Student: The target is the cell division protein FtsQ: MLRRRNRRRSERPAMAMPAIPWRGIGLAAAVLVLAAGGYQSGAWLLNRPIVTLRLTGPFQRVSAIQIEALVEPYARAGFLDVDIEALQAGLTALPWVANVEVRRRYPGTLEIGVREERPVACWGERGLLNAAGELFLPDAEHVPAELPRLKGPPGTEAQVTQRYFAVQEQLEHRGMSAASVTLDERGAWAFQTSNGLQVRLGANGVDERIERFFQVLDRTLTHMAGEVDYVDMRYPNGFAIGWKSPAAVRTAPEEERRPHA

The starting binder is: DDIIPDPDGGHTYFFGFEEDDDGDLTLNIIANIDDDDVDDFLKFALNIVDFYPNVKKINVLLINEDGTTPLTFSREEFKAWVASQ

A model of the two together, with the target as the first chain:
Amino acid sequence: MLRRRNRRRSERPAMAMPAIPWRGIGLAAAVLVLAAGGYQSGAWLLNRPIVTLRLTGPFQRVSAIQIEALVEPYARAGFLDVDIEALQAGLTALPWVANVEVRRRYPGTLEIGVREERPVACWGERGLLNAAGELFLPDAEHVPAELPRLKGPPGTEAQVTQRYFAVQEQLEHRGMSAASVTLDERGAWAFQTSNGLQVRLGANGVDERIERFFQVLDRTLTHMAGEVDYVDMRYPNGFAIGWKSPAAVRTAPEEERRPHA
Amino acid sequence: DDIIPDPDGGHTYFFGFEEDDDGDLTLNIIANIDDDDVDDFLKFALNIVDFYPNVKKINVLLINEDGTTPLTFSREEFKAWVASQ
Repeated sequence: MLRRRNRRRSERPAMAMPAIPWRGIGLAAAVLVLAAGGYQSGAWLLNRPIVTLRLTGPFQRVSAIQIEALVEPYARAGFLDVDIEALQAGLTALPWVANVEVRRRYPGTLEIGVREERPVACWGERGLLNAAGELFLPDAEHVPAELPRLKGPPGTEAQVTQRYFAVQEQLEHRGMSAASVTLDERGAWAFQTSNGLQVRLGANGVDERIERFFQVLDRTLTHMAGEVDYVDMRYPNGFAIGWKSPAAVRTAPEEERRPHA
Repeated sequence: DDIIPDPDGGHTYFFGFEEDDDGDLTLNIIANIDDDDVDDFLKFALNIVDFYPNVKKINVLLINEDGTTPLTFSREEFKAWVASQ
């Protein structure tokens, strides 16, 4: 009994279809799936929430608790997804933070190094300046009494700080320190020493006037500095000295010799 | 003319230098002192003169209650005058 197969063989024109290597395509697809799965699993394992925070630095003014509170929202993002730049910017915005380094450390550790600001001078009544002349704290609750007092128009903080360092270096060589440096609204400079000597420099030729002051100090004022109230360098070719009290009270003989005319 | 003393300071001393065409210096001193300040003034002025070797002439204007006394010295005359005080 011959059973007829009702299946027609499809006859197509002379167009040959290329043989598709289904075994090679299937192997390539399997490799891609395994690679994608391996990448996804590796990314998931490495991008877990931050487990450990390592904080380093002196915490005299900035508390570790304050830093941890700032870091906590970022730590939840996952180890690979944490926005290091945003975190570093947020920590640097703290007044007492001079520098911050944030680093990822495998496995799951975020290392944060903090450097605190070091005040070198006061600005006005309540401001604190760093060594770069930056006003890092404009309104301090407590101003250290031992710091020099710098003053000037707004925006002159760096300029006045540079002047202070120049004057302070010269005074230190002579066993003295600057108690204050001021720049007034007219651009006139003055400074005061730790022993109360006021030095008036004015606005013109200030560097030359400072040099002349220290020449005068070395030669003539060293033995008399406690008796001198002020030195005024605001003269083109000279200076003036004022005494705190009358110079030694003495009764001098009345006859002074007149030199020839 | 460039010498402007500050009369508010009491025992204020002014020290000014004028250069001539030869590079020599004239020291102009204005002192508002009483008799009791003369020794300290003289010591200070002598130190200034010794520090500036090009100073050849010293003009001193002493101001006190009795009025104004102008004095003029050469370098050697000034040192001798100080020594005689």

Tutor: Every structure and binding verdict here is a prediction from a computed interface, not a measurement.

Student: Take F15→D in the binder's first strand and E77→P in its second helix, neither with known contacts. Which binds more tightly, this design or the start?

Tutor: The start, by prediction, so it remains the working design. Neither docks convincingly, so contacts cannot explain the difference.

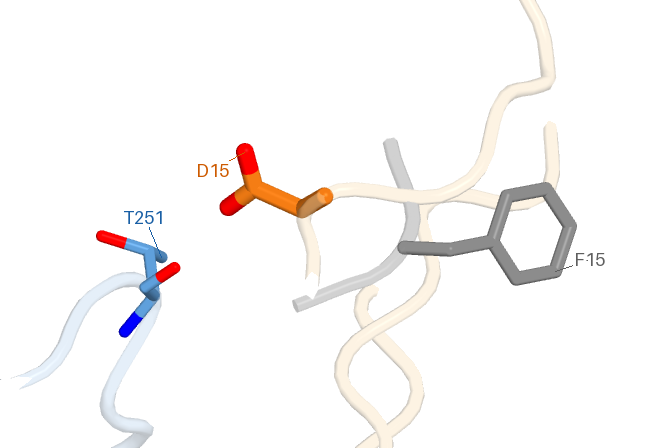
F15→D near target T251, with the old binder overlaid on the new pose, the old side chain gray, the new orange and target residues blue. These views use one predicted model apiece and draw its polar contacts as dashes; the text goes by what most predictions agree on, which may be fewer bonds.

Student: Do F15→L, F17→V and F73→L, all in strands and without established contacts, cost us binding?

Tutor: Yes, predicted binding falls. The placement stays too uncertain to say why.

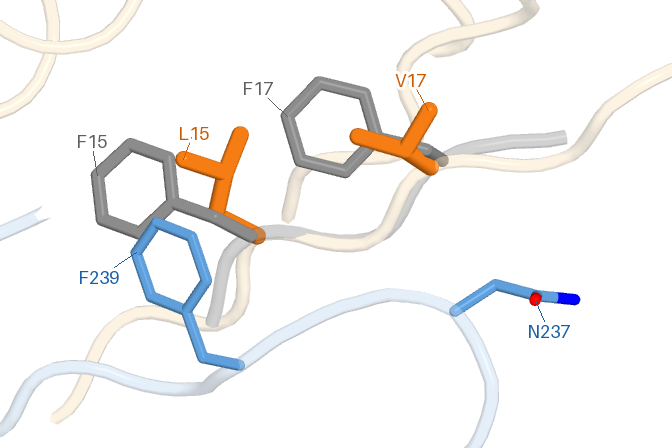
F15→L and F17→V with target N237 and F239.

Student: Sort F14→L in the first strand and D37→N in a loop, again with no known partners: stronger, weaker or no change?

Tutor: No change is predicted, and the docking is still unresolved. We keep the start.

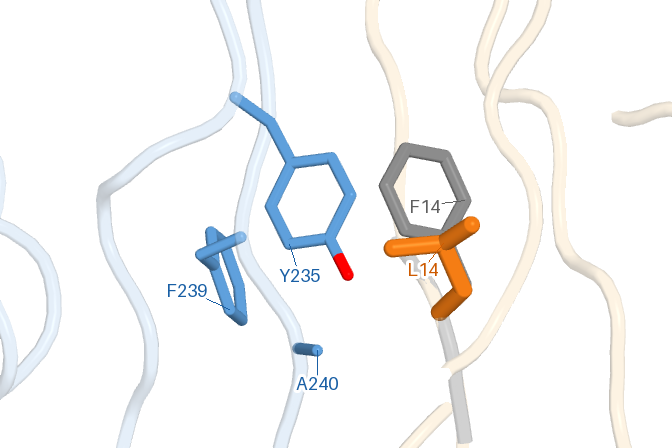
F14→L with target Y235, F239 and A240, the old binder overlaid on the new pose.

Student: Compare the start with F14→M plus D40→L and F44→W in the first helix, whose contacts are also unknown. Which holds tighter?

Tutor: The start is expected to. Neither has an interface reliable enough to interpret.

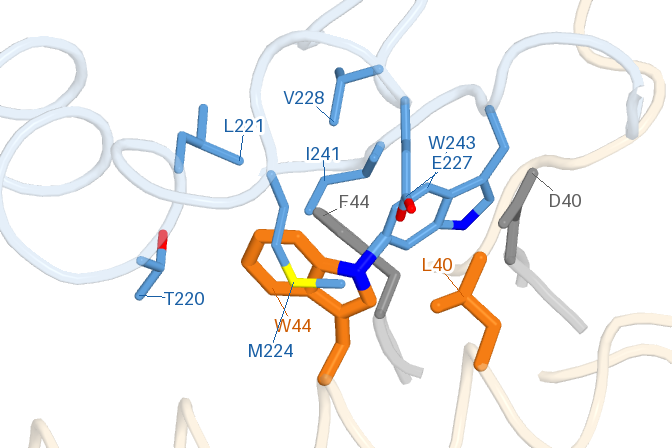
F44→W and D40→L with target T220, M224, E227 and W243.

Student: Is there a price for Y13→A and F17→W, two first-strand positions with no established partners?

Tutor: No, predicted binding improves greatly, and this becomes the working design. It has a credible pose, with its first strand paired along a target strand. A13 makes a backbone hydrogen bond with target I241 and rests against W243. W17 makes one with target N237 and lies against that residue, G238 and F239. Alanine may make room while tryptophan adds buried surface, but neither can be credited alone.

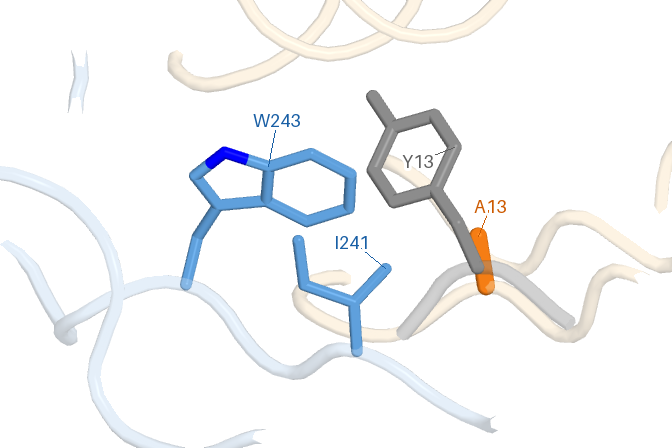
Y13→A with target I241 and W243.

Student: Where do D40→E, I48→R and F51→L fall? In the binder's first helix, D40 touches target W243 near the like-charged E227, I48 touches T220 and F239, and F51 touches Q215 and R219.

Tutor: Much weaker, as modelled. E40 loses target W243 and presses against E227. R48 hydrogen-bonds to target T220 but brings a charge against the nonpolar F239, and L51 keeps only R219. Repulsion and a poorly accommodated charge probably both contribute.

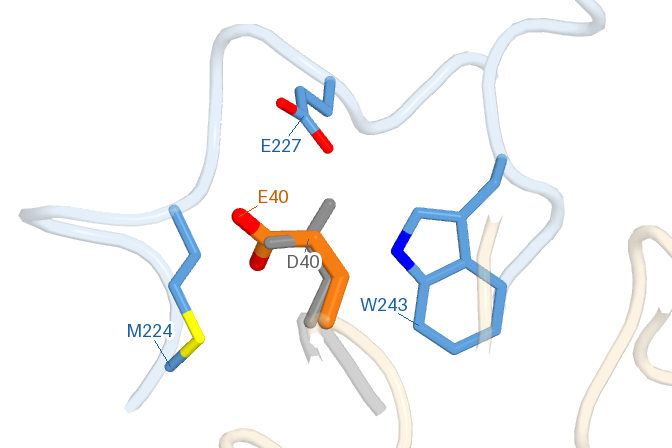
D40→E with target M224, E227 and W243.

Student: Which is tighter, the working design or one with P5→Y, T12→V and A13→L? Loop residue P5 grazes target Y235, strand residue T12 skims Y230 and I241 through W243, and A13 pairs with I241 beside W243.

Tutor: The working design, by a wide predicted margin. The variant has no dependable docking, so we cannot trace which change is responsible.

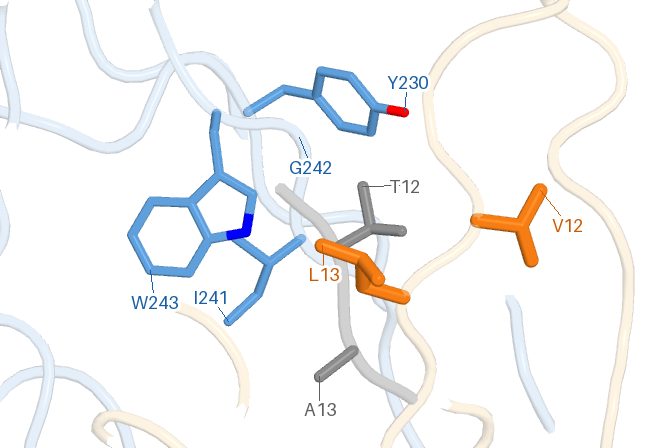
A13→L and T12→V with target Y230, I241, G242 and W243.

Student: Do G10→K and N47→R cost anything? G10, in a loop, has no lasting contact, and N47, in the first helix, leans on target T220.

Tutor: No, predicted binding holds, though the working design stays as it is. K10 finds no steady partner, while R47 touches target T220 and H223. Binder F51 gains target T220 and binder Y52 hydrogen-bonds to R219, but binder F15 loses I241. These may cancel out.

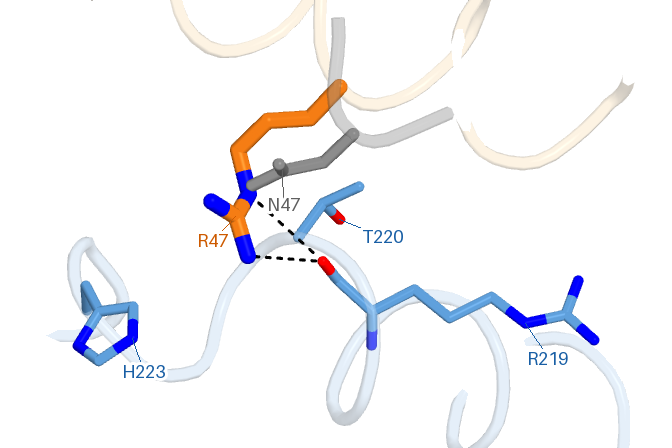
N47→R with target R219, T220 and H223.

Student: How would you sort F15→W and F44→L? F15 pairs with target F239's backbone and touches F239 and I241. F44 nestles among target V216, T220, L221, M224, F239, I241 and W243.

Tutor: Predicted weaker. W15 keeps its hold on target F239 but loses I241, and L44 retains only T220, I241 and W243. Phenylalanine seems to bridge the target's helix and strand better than the smaller leucine, though either change could cause the drop.

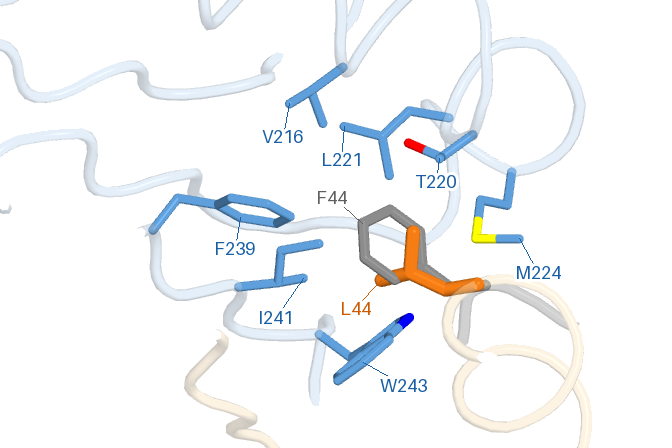
F44→L with target V216, T220, L221, M224, F239, I241 and W243.

Student: Set T12→V, F44→D and I48→V against the working design. T12 skims the target strand, F44 fills that groove between helix and strand, and I48 meets target T220 and F239. Which binds better?

Tutor: The working design is computed to be far tighter. V12 still only skims, D44 touches just target H223, and V48 loses steady contact. The pose moves, separating binder W17 from target F239 and binder D40 from W243. Aspartate probably cannot tolerate the greasy groove, and valine may be too short.

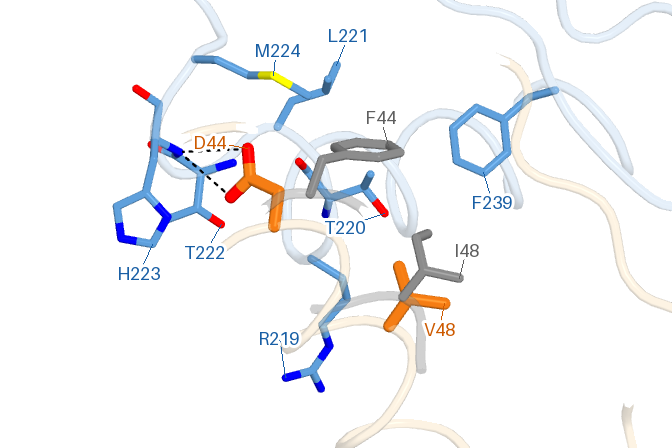
F44→D and I48→V with target T220, H223, M224 and F239.

Student: Would A13→L, F14→H and N47→P cost binding? A13 meets target I241 and W243, F14 covers Y235, F239 and A240, and N47 touches T220.

Tutor: Yes, the prediction is a loss. L13 keeps the same partners, H14 loses target F239, and P47 touches R219 and T220. The pose shifts, pulling binder H11, F15 and F41 away from target S245, I241 and W243, respectively. Proline may distort the binder's helix, and the more polar histidine may suit the nonpolar surface less well.

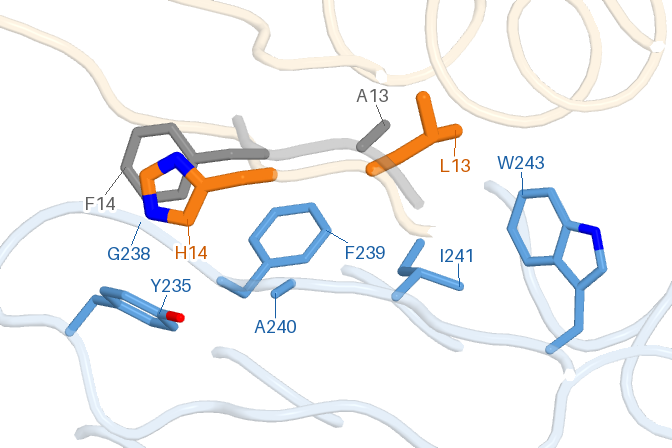
A13→L and F14→H with target Y235, F239, A240, I241 and W243.

Student: Stronger, weaker or unchanged for A13→F, F15→Q and G16→M? A13 and F15 pair with target I241 and F239, and their strand neighbor G16 brushes N237 and G238.

Tutor: Far weaker in the prediction. The strand appears to slip by one residue: binder G10, T12 and M16 now make the backbone bonds to target W243, I241 and N237. F13 takes F14's place on target Y235, F239 and A240, while Q15 hydrogen-bonds to N237. Strand side chains alternate faces, so the new pattern of sizes and polarity may favor a different, poorer alignment.

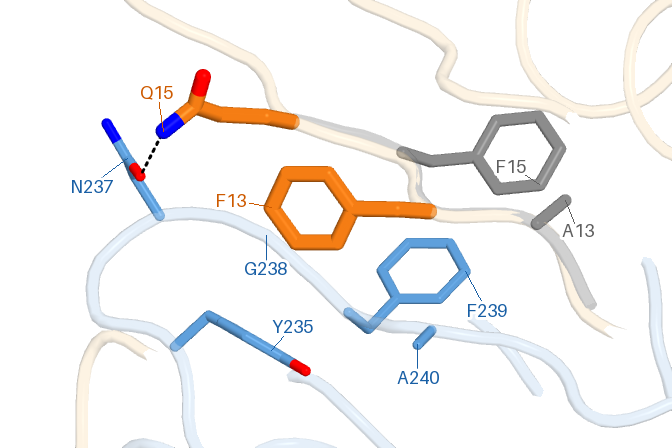
A13→F and F15→Q with target Y235, N237, F239 and A240, the old binder overlaid on the new pose.

Student: Between the working design and H11→N, N47→R and F51→Q, which is tighter? Loop residue H11 bonds to target W243's backbone and touches S245 and P246. N47 touches target T220, and F51 touches Q215 and R219.

Tutor: The variant is predicted to be, and becomes the working design. N11 keeps the backbone bond but gives up the other contacts, and Q51 retains target R219. R47 touches target T220 and hydrogen-bonds to R219's backbone. That bond may help, but N47→R brought no net gain alongside G10→K, so the credit stays with the combination.

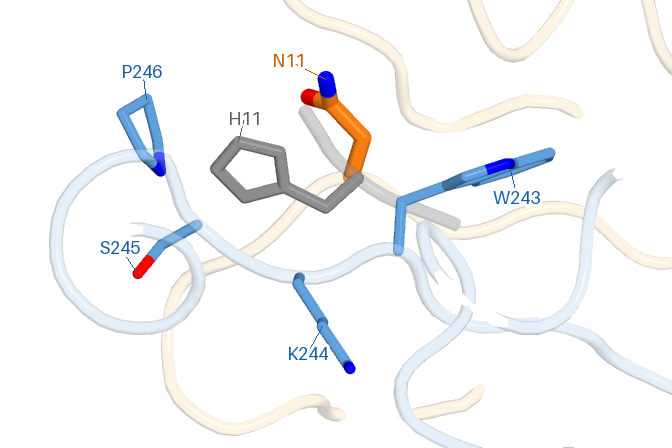
H11→N with target W243, K244, S245 and P246.

Student: Do we pay for D8→E and T12→F? Loop residue D8 sits near the like-charged target D229, and T12 skims Y230 and I241 through W243.

Tutor: Yes, modelled binding weakens. E8 has no steady partner, and F12 still only grazes the target. The pose shifts, bringing binder P5 onto target Y235 and binder N11 and D37 into new contacts with W243. However, binder F15 loses target I241, F44 loses W243, and R47 loses its bond to R219. Those central contacts probably outweigh the peripheral gains.

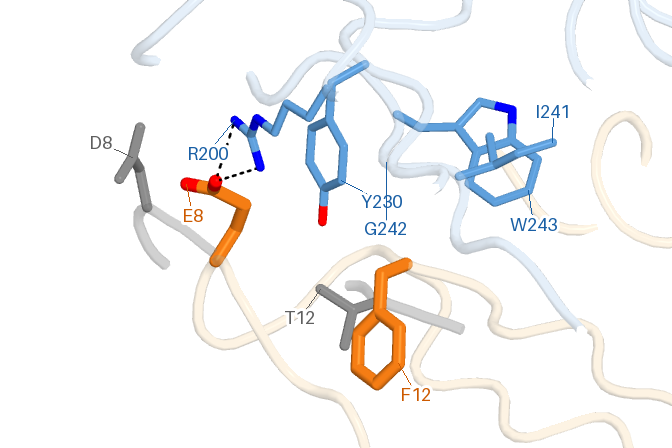
T12→F and D8→E with target R200, Y230, I241, G242 and W243.

Student: Which design is best overall?

Tutor: The one carrying Y13→A, F17→W, H11→N, N47→R and F51→Q, with a confidently modelled interface and far stronger predicted binding than the start: DDIIPDPDGGNTAFFGWEEDDDGDLTLNIIANIDDDDVDDFLKFALRIVDQYPNVKKINVLLINEDGTTPLTFSREEFKAWVASQ

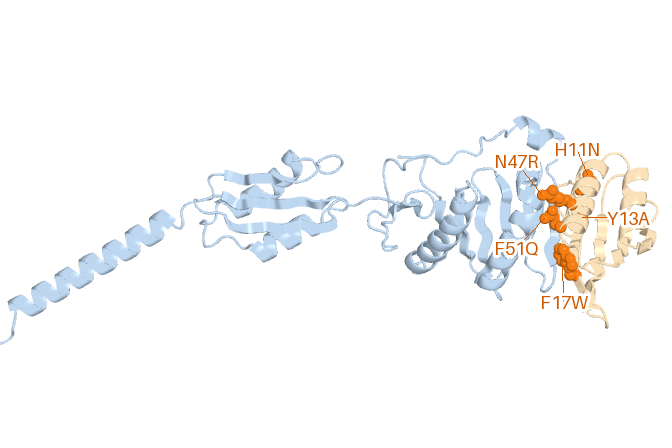
The whole final complex, with the target pale blue, the binder pale orange and side chains that differ from the start as orange spheres.

Student: So what does FtsQ want from a binder?

Tutor: The predictions favor a strand whose positions 11, 13, 15 and 17 make backbone bonds with target W243, I241, F239 and N237. They favor a small side chain at binder 13, phenylalanines at 14 and 15, and tryptophan at 17.

Alongside it, they favor a helix that puts F44 into the target's nonpolar groove, with I48 against target T220 and F239. Binder I33 and F41 help cover target W243, while the long, polar R47 and Q51 suit the edge at R219.

They disfavor charged or smaller residues at binder 44 and 48, a longer acid at 40 beside target E227, proline at 47, and bulk at 12 or 13. Every change came with others, so these preferences are inferences from combinations.